Designing a minibinder against a bacterial ABM domain-containing protein

The target was an ABM domain-containing protein from bacteria.

Target sequence: MIHTTTVTLAPADVLARAQQFFADRVPHAAAFVEKSGPTFLTLRGQGGEEVVFGVWTDSENGVTRVRASTLFFDQAIDRFFSTLPLASQVEVA

Starting binder sequence: FYHFYYLVMKYIDTASLEQLKQVMDLISFHFMMYRSMGLDSPEVVEKFKEMINKAQRKYDEKKNQ

Predicted complex (target, then binder):
């Protein structure tokens, strides 16, 4: 499904963390880079599962918007997002 | 791509009404990302159309029951 969040990392840092996070999910939901760019990352699992990330800067606020899409790796995306410095976590002062 | 297409087409066959709404959003976003990456060959575009059309038909069928 589609997952969205807002984080305080630069877009490149988000994509680098995503690439590492999904590479480390052996043997169950590991996914590896198929295509990458400055604002996108496509990962593919062994069963042909796809995870597609789009990232872009909200330049006015200095935050990064993250959108991820997958059919079968929804739980892994949620866990990945929980590892990020989320803008919605501002209550933790 | 073609594994993703087959997985989506199979998912639609047994999806609930809510799952069909969610998968239509997923198909649209995936297509938008494919276009932005320059991966939207005519064959890929046709497969995205097949996926969205199938999901819409299934949704309409379930909604009217």
């Amino acid at each position: 499904m589609i997952h969205t969040t807002t984080v305080t990392l630069a877009p490149a840092d988000v994509l680098a963390r995503a690439q590492q996070f999904f590479a480390d999910r052996v043997p169950h939901a590991a996914a590896f880079v198929e295509k990458s760019g400055p604002t996108f990352l496509t990962l593919r699992g062994q069963g042909g599962e796809e995870v597609v990330f789009g990232v872009w800067t909200d330049s006015e606020n200095g935050v990064t918007r993250v959108r991820a899409s997958t059919l079968f790796f929804d739980q892994a995306i949620d866990r990945f997002f929980s590892t990020l410095p989320l803008a919605s976590q501002v209550e933790v002062a | 791509f073609y594994h993703f297409y087959y997985l989506v087409m199979k998912y639609i066959d047994t999806a609930s009404l809510e799952q069909l709404k969610q998968v239509m959003d997923l198909i649209s976003f995936h297509f938008m990302m494919y276009r932005s990456m320059g991966l939207d060959s005519p064959e890929v575009v046709e497969k995205f159309k097949e996926m969205i059309n199938k999901a819409q038909r299934k949704y309409d069928e379930k909604k009217n029951q």

All structures here were modeled, so every effect on binding is a prediction rather than a measurement.

Trial 1. Changing the binder's Met33 to Val, in helix 2, made computed binding go up. The starting design had no reliable placement on the target, whereas this variant settled with Val33 against target Phe40 and Val52. Both are strand residues, and a short, branched hydrophobic side chain probably fitted their surface better than a long, flexible one. The variant became the parent sequence.

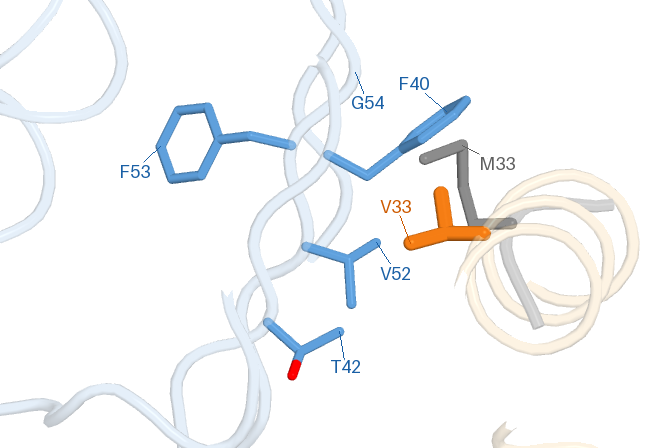
Met33 to Val near target Phe40, Thr42 and Val52, with the old side chain in gray, the new one in orange and target residues in blue. Here and below, any dashes link polar atoms that lie close in one sampled model; the discussion ignores those that don't recur across predictions.

Trial 2. The substitution of Leu7 to Phe, in binder helix 1, lowered computed binding. Either side chain lay against target Phe72, so the aromatic ring found no new partner. Elsewhere, binder His30 gained packing against target Ser69 while binder Met32 lost target Phe40, suggesting that the larger residue nudged the binder out of position. Leu7 stayed.

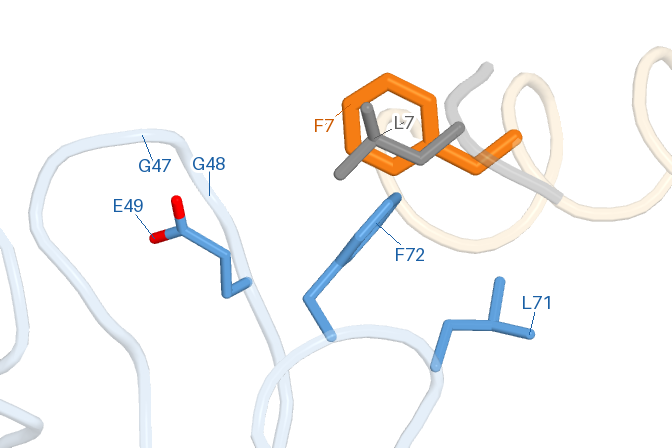
Leu7 to Phe, with target Gly48, Leu71 and Phe72.

Trial 3. With Leu7 to Gln and Phe29 to Asp together, the binder was far less likely to bind, by the model. In the parent sequence, Leu7 touched target Phe72, and Phe29 of helix 2 rested on target Val52, Trp56, Arg67, Ala68 and Ser69. The variant could not be placed with confidence and was dropped. Trading that broad ring for a small, charged group was the likelier cause, although the two substitutions were not separated.

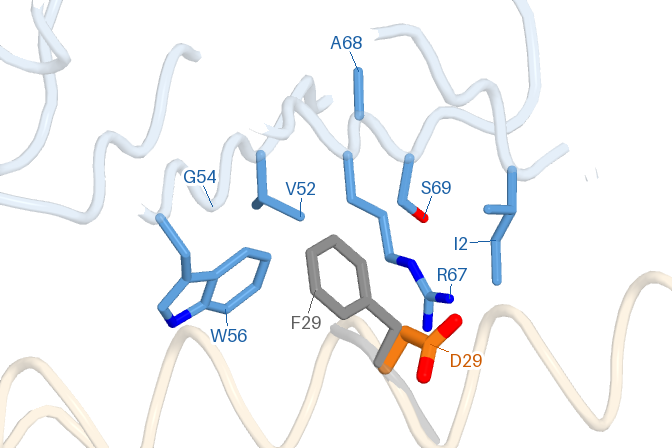
Phe29 to Asp, overlaid on the parent's pose, with target Val52, Trp56, Arg67 and Ser69.

Trial 4. Computed binding fell sharply when binder Leu26 was changed to Glu. From helix 2, the leucine had nestled against target Met1 and Leu71, and without it no dependable complex emerged. Burying a carboxylate between nonpolar side chains strips away its water with little in return, which plausibly explains the loss. Leu26 was retained.

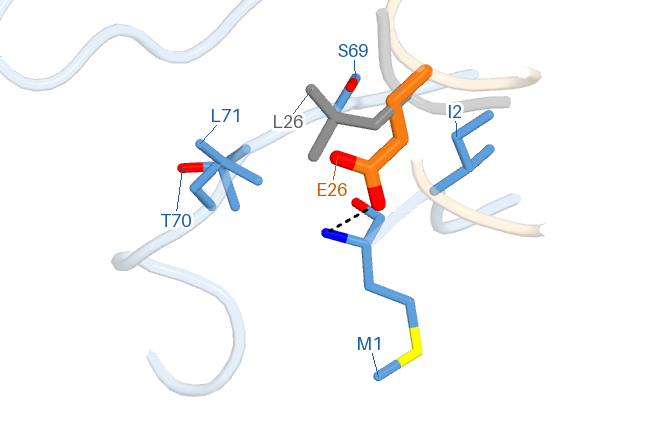
Leu26 to Glu beside target Met1, Ile2 and Leu71.

Trial 5. Asp25 to Met, in binder helix 2, was predicted to impair binding. Asp25 only grazed target Ile2, yet the methionine variant had no well-defined binding position. So slight a contact does not explain the result. The parent sequence kept its aspartate.

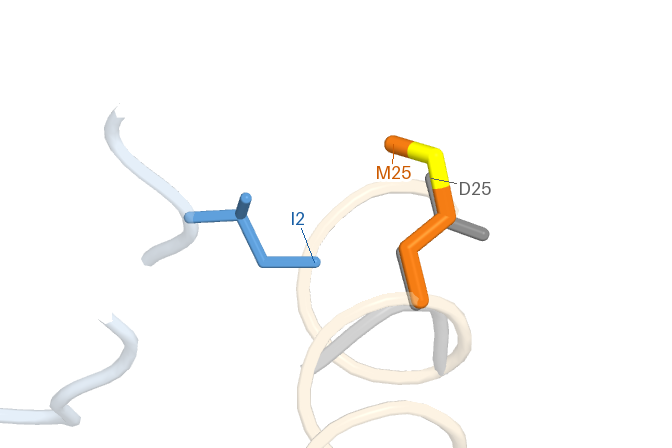
Asp25 to Met next to target Ile2.

Trial 6. Changing Tyr34 to Phe in helix 2 left the binder less likely to bind, by the model. The tyrosine had formed a hydrogen bond with target Glu50, and the variant's placement became uncertain. Phenylalanine keeps the ring and lacks only the hydroxyl, so that bond probably helped to orient the helix. Tyr34 remained.

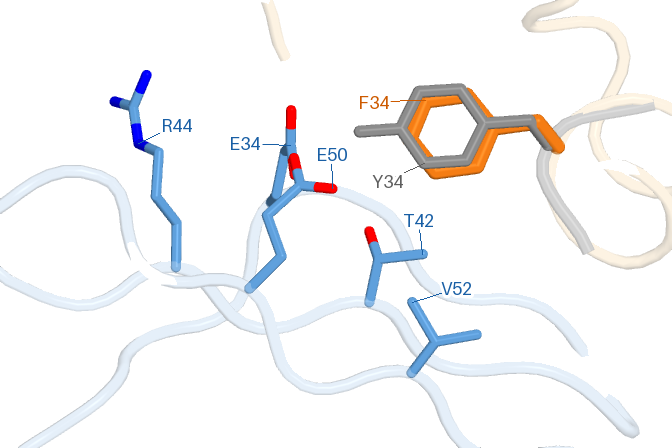
Tyr34 to Phe among target Thr42, Arg44 and Glu50.

Trial 7. With Leu39 to Gly, in a binder loop, computed binding went down. Leucine had leaned on target Lys35, whose long side chain offers nonpolar surface, while glycine made no lasting contact. New contacts appeared, including a hydrogen bond from binder His3 to the backbone of target Gly47. They apparently did not compensate for the losses, which included the bond from binder His30 to target Glu50 and some packing by binder Phe29 and Met32. The substitution was set aside.

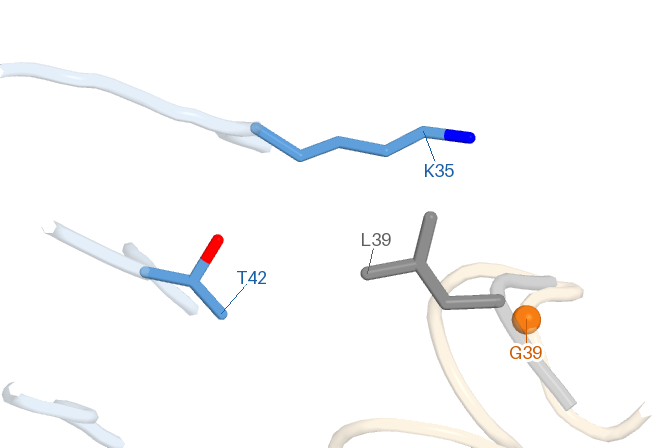
Leu39 to Gly, with target Lys35 and Thr42.

Trial 8. Met37 to Leu, in binder helix 2, was predicted to improve binding. Leucine preserved the packing against target Lys35, Ser36, Phe40 and Leu41, and binder Tyr34 now also touched target Thr42. Two hydrogen bonds disappeared: a backbone bond between position 37 and target Lys35, and one from binder His30 to target Ser69. The fit of the less flexible leucine may have outweighed both. Leu37 joined Val33 in the parent sequence.

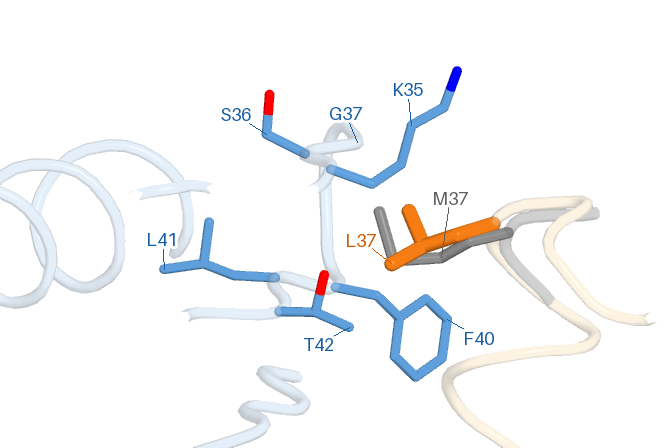
Met37 to Leu alongside target Lys35, Ser36, Phe40 and Leu41.

Trial 9. Asp25 to Met was tried again, now in the binder carrying Leu37, and computed binding dropped steeply. As before, the aspartate had only brushed target Ile2, and the variant lacked a trustworthy placement. Asp25 might have mattered through its charge or its effect on the binder's own structure, but the contacts left this unresolved. The parent sequence was unchanged.

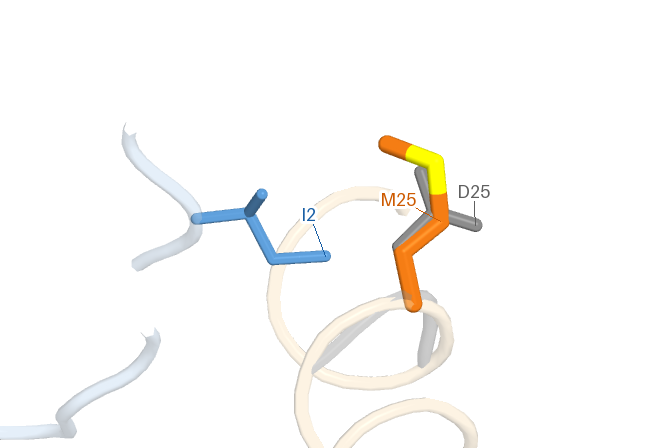
Asp25 to Met, superimposed on the parent's pose, near target Ile2.

Trial 10. Pairing Phe29 to Pro with Leu37 to Arg made the binder much less likely to bind, by the model. No convincing complex remained, and neither substitution was kept. Proline removed the ring that lay on the target's Val52 and Trp56 patch, and it also tends to break helices. Arginine brought a positive charge to a position beside target Lys35 and Phe40. Either could have done the damage.

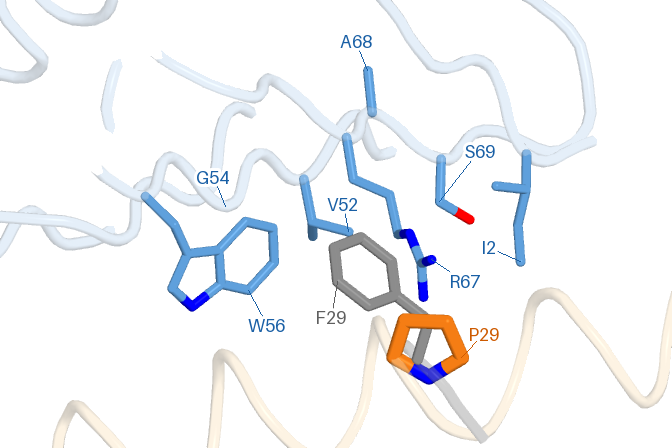
Phe29 to Pro, laid onto the parent's pose, with target Val52, Trp56 and Arg67.

Trial 11. Computed binding declined with Phe4 to Ile in binder helix 1. Isoleucine still touched target Glu50, but the backbone hydrogen bond between binder Phe1 and that glutamate was lost. Binder Phe29 also lost target Ala68, and binder Tyr34 lost target Thr42, although binder His30 gained contact with target Ser69. The flat ring may have seated the binder better than a branched side chain could, and Phe4 stayed.

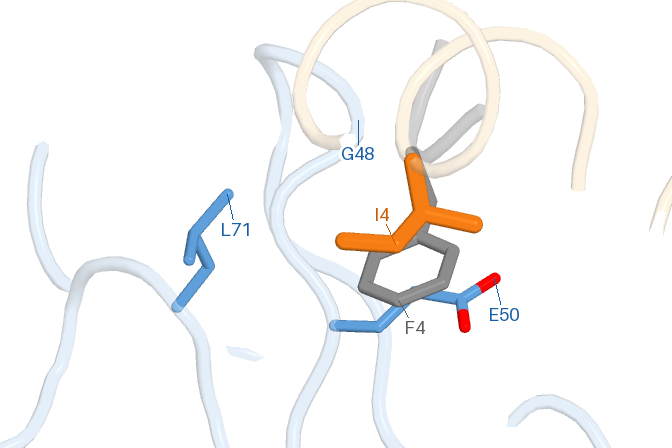
Phe4 to Ile near target Gly48, Glu50 and Leu71.

Trial 12. Together, the binder substitutions Phe29 to Glu and Leu39 to Arg were predicted to impair binding severely. Glutamate put a charge where the ring had met the target's strands, arginine replaced the leucine beside positively charged target Lys35, and the variant found no reliable position. It was discarded. All three replacements of Phe29 had fared very poorly, though each came with a second substitution.

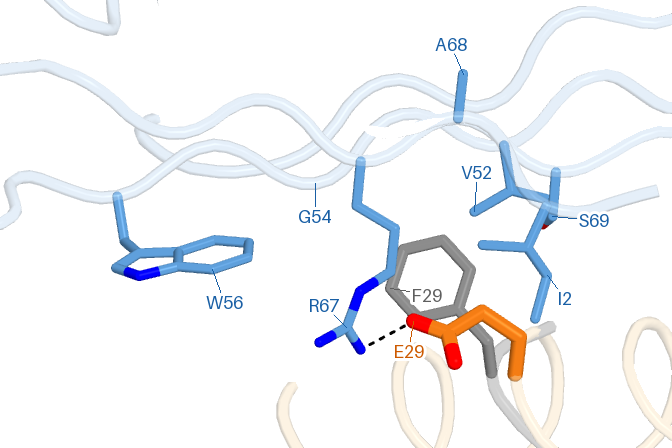
Phe29 to Glu among target Val52, Trp56, Arg67 and Ala68.

Trial 13. Reverting binder Val33 to Met sent computed binding down. Valine had contacted target Phe40 and Val52, whereas methionine met target Val52, Phe53 and Arg67. Binder Phe29 lost target Val52 and Trp56, and binder Tyr11 exchanged target Met1 for Phe72. The longer side chain seemed to force a different seating of the whole binder. Val33 was kept, in agreement with trial 1.

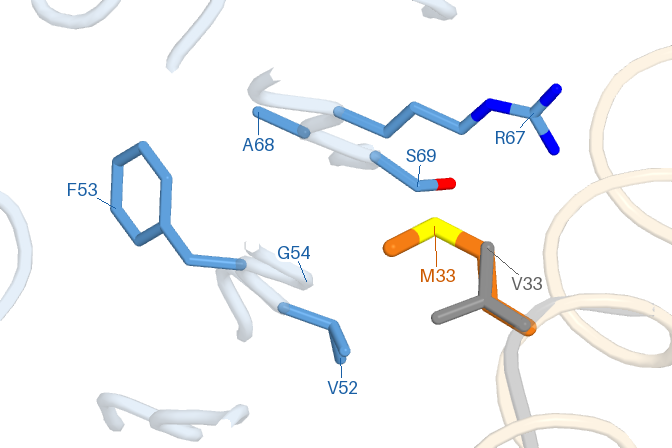
Val33 to Met, with the parent binder laid onto the new pose, near target Val52, Phe53 and Arg67.

Trial 14. The model rated the binder far less likely to bind after His30 to Trp in helix 2. Histidine had both hydrogen-bonded to target Glu50 and touched target Val52, while the tryptophan variant could not be docked with any certainty. Its larger ring system was probably too bulky to keep that arrangement. His30 remained.

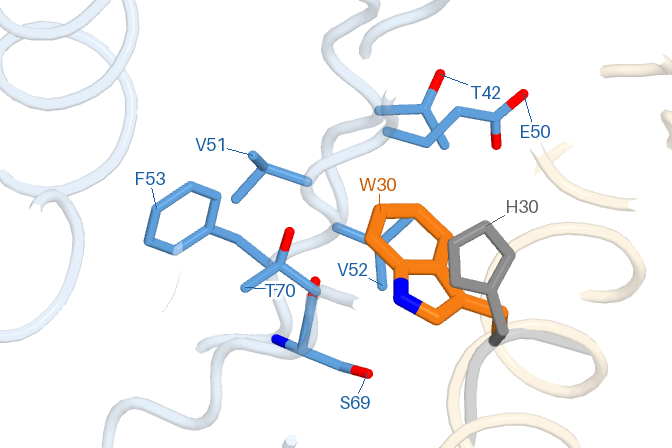
His30 to Trp, overlaid on the parent's pose, with target Glu50, Val52 and Ser69.

Trial 15. Tyr11 to Glu, in binder helix 1, reduced computed binding. Tyrosine had covered target Met1 and Leu71, but glutamate held no consistent contact. Among other shifts, binder Phe4 moved from target Glu50 to Leu71. As in trial 4, this nonpolar patch appeared to be a poor partner for a carboxylate, and the substitution was dropped.

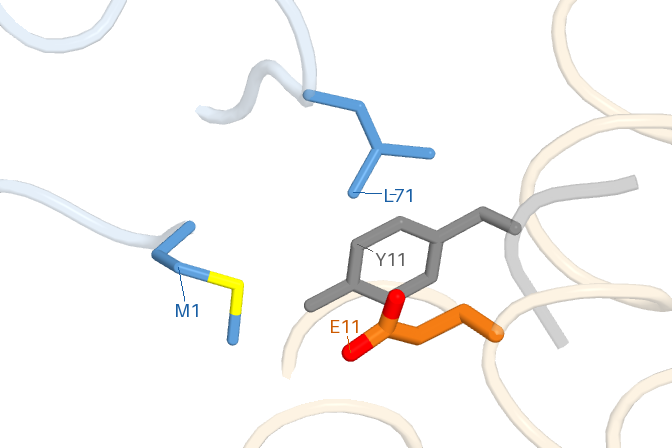
Tyr11 to Glu beside target Met1 and Leu71.

Trial 16. When binder Ser36 was changed to Gly, in helix 2, computed binding rose. Serine had pressed against target Phe40, which glycine only skimmed, and binder Met32 lost its contact with target Trp56. These losses do not explain a gain, although removing the side chain may have eased crowding near the target's Phe40 ring. Gly36 entered the parent sequence.

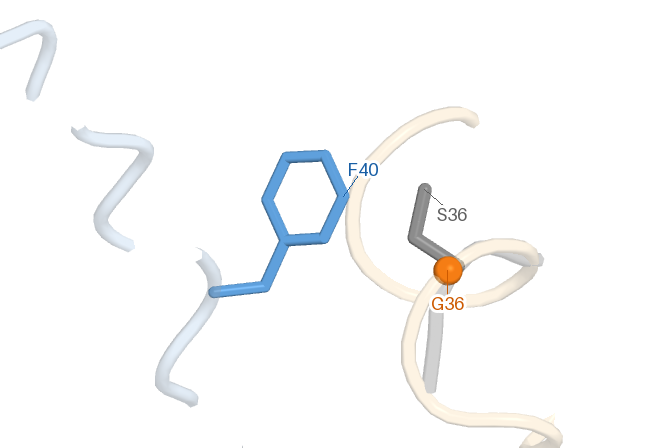
Ser36 to Gly next to target Phe40.

Trial 17. Combining Leu7 to Asp with Pro42 to Glu made the binder more likely to bind, by the model. Asp7 touched target Phe72 just as leucine had, and position 42, in binder helix 3, had no stable target contact before or after. The contacts therefore offered no explanation. Glutamate may have suited that helix better than proline, but neither substitution can be credited alone. Both were carried forward.

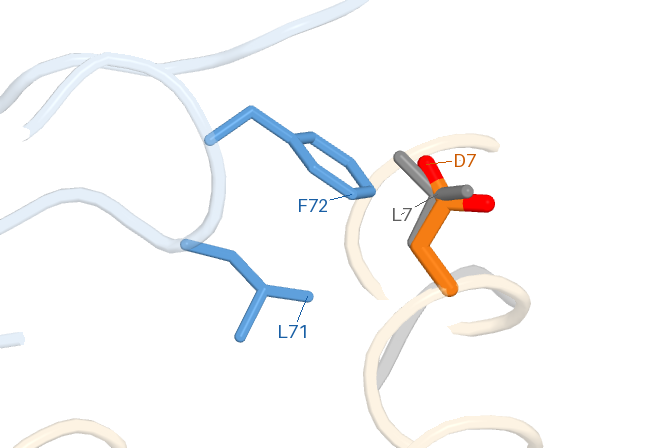
Leu7 to Asp, with target Leu71 and Phe72.

The best design overall came from trial 17, and its computed binding was far above that of the start. It carried Leu7 to Asp, Met33 to Val, Ser36 to Gly, Met37 to Leu and Pro42 to Glu, and its interface was modeled with confidence.

Final binder sequence: FYHFYYDVMKYIDTASLEQLKQVMDLISFHFMVYRGLGLDSEEVVEKFKEMINKAQRKYDEKKNQ

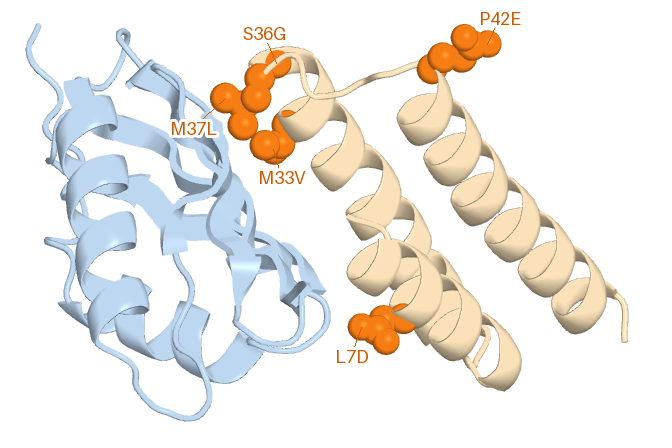
The whole final complex, with the target in pale blue, the binder in pale orange and side chains that differ from the start as orange spheres.

Against this target, the predictions favored a binder that laid the largely hydrophobic face of helix 2 across the target's strands. That face carried leucine at 26 for target Met1 and Leu71, and phenylalanine at 29 for the patch around target Val52 and Trp56. Compact valine at 33 and leucine at 37, both touching target Phe40, were each preferred to methionine. Binder His30 and Tyr34 supplied the polar part, as hydrogen-bond partners for target Glu50.

Around this core, the predictions favored aromatic rings at binder positions 4 and 11, against target Glu50 and the target's Met1 and Leu71 patch respectively, with leucine at 39 against target Lys35. Glycine was preferred to serine at binder position 36, while Asp7 and Glu42 were supported only as a pair.

The predictions argued against negative charge at binder positions 11 and 26, larger side chains at 7, 30 and 33, and removal of the Tyr34 hydroxyl or the Leu39 side chain. Replacing Phe29 with an acid or proline also looked costly, though that evidence came from paired substitutions. Methionine in place of binder Asp25 was disfavored as well, even though that aspartate hardly reached the target.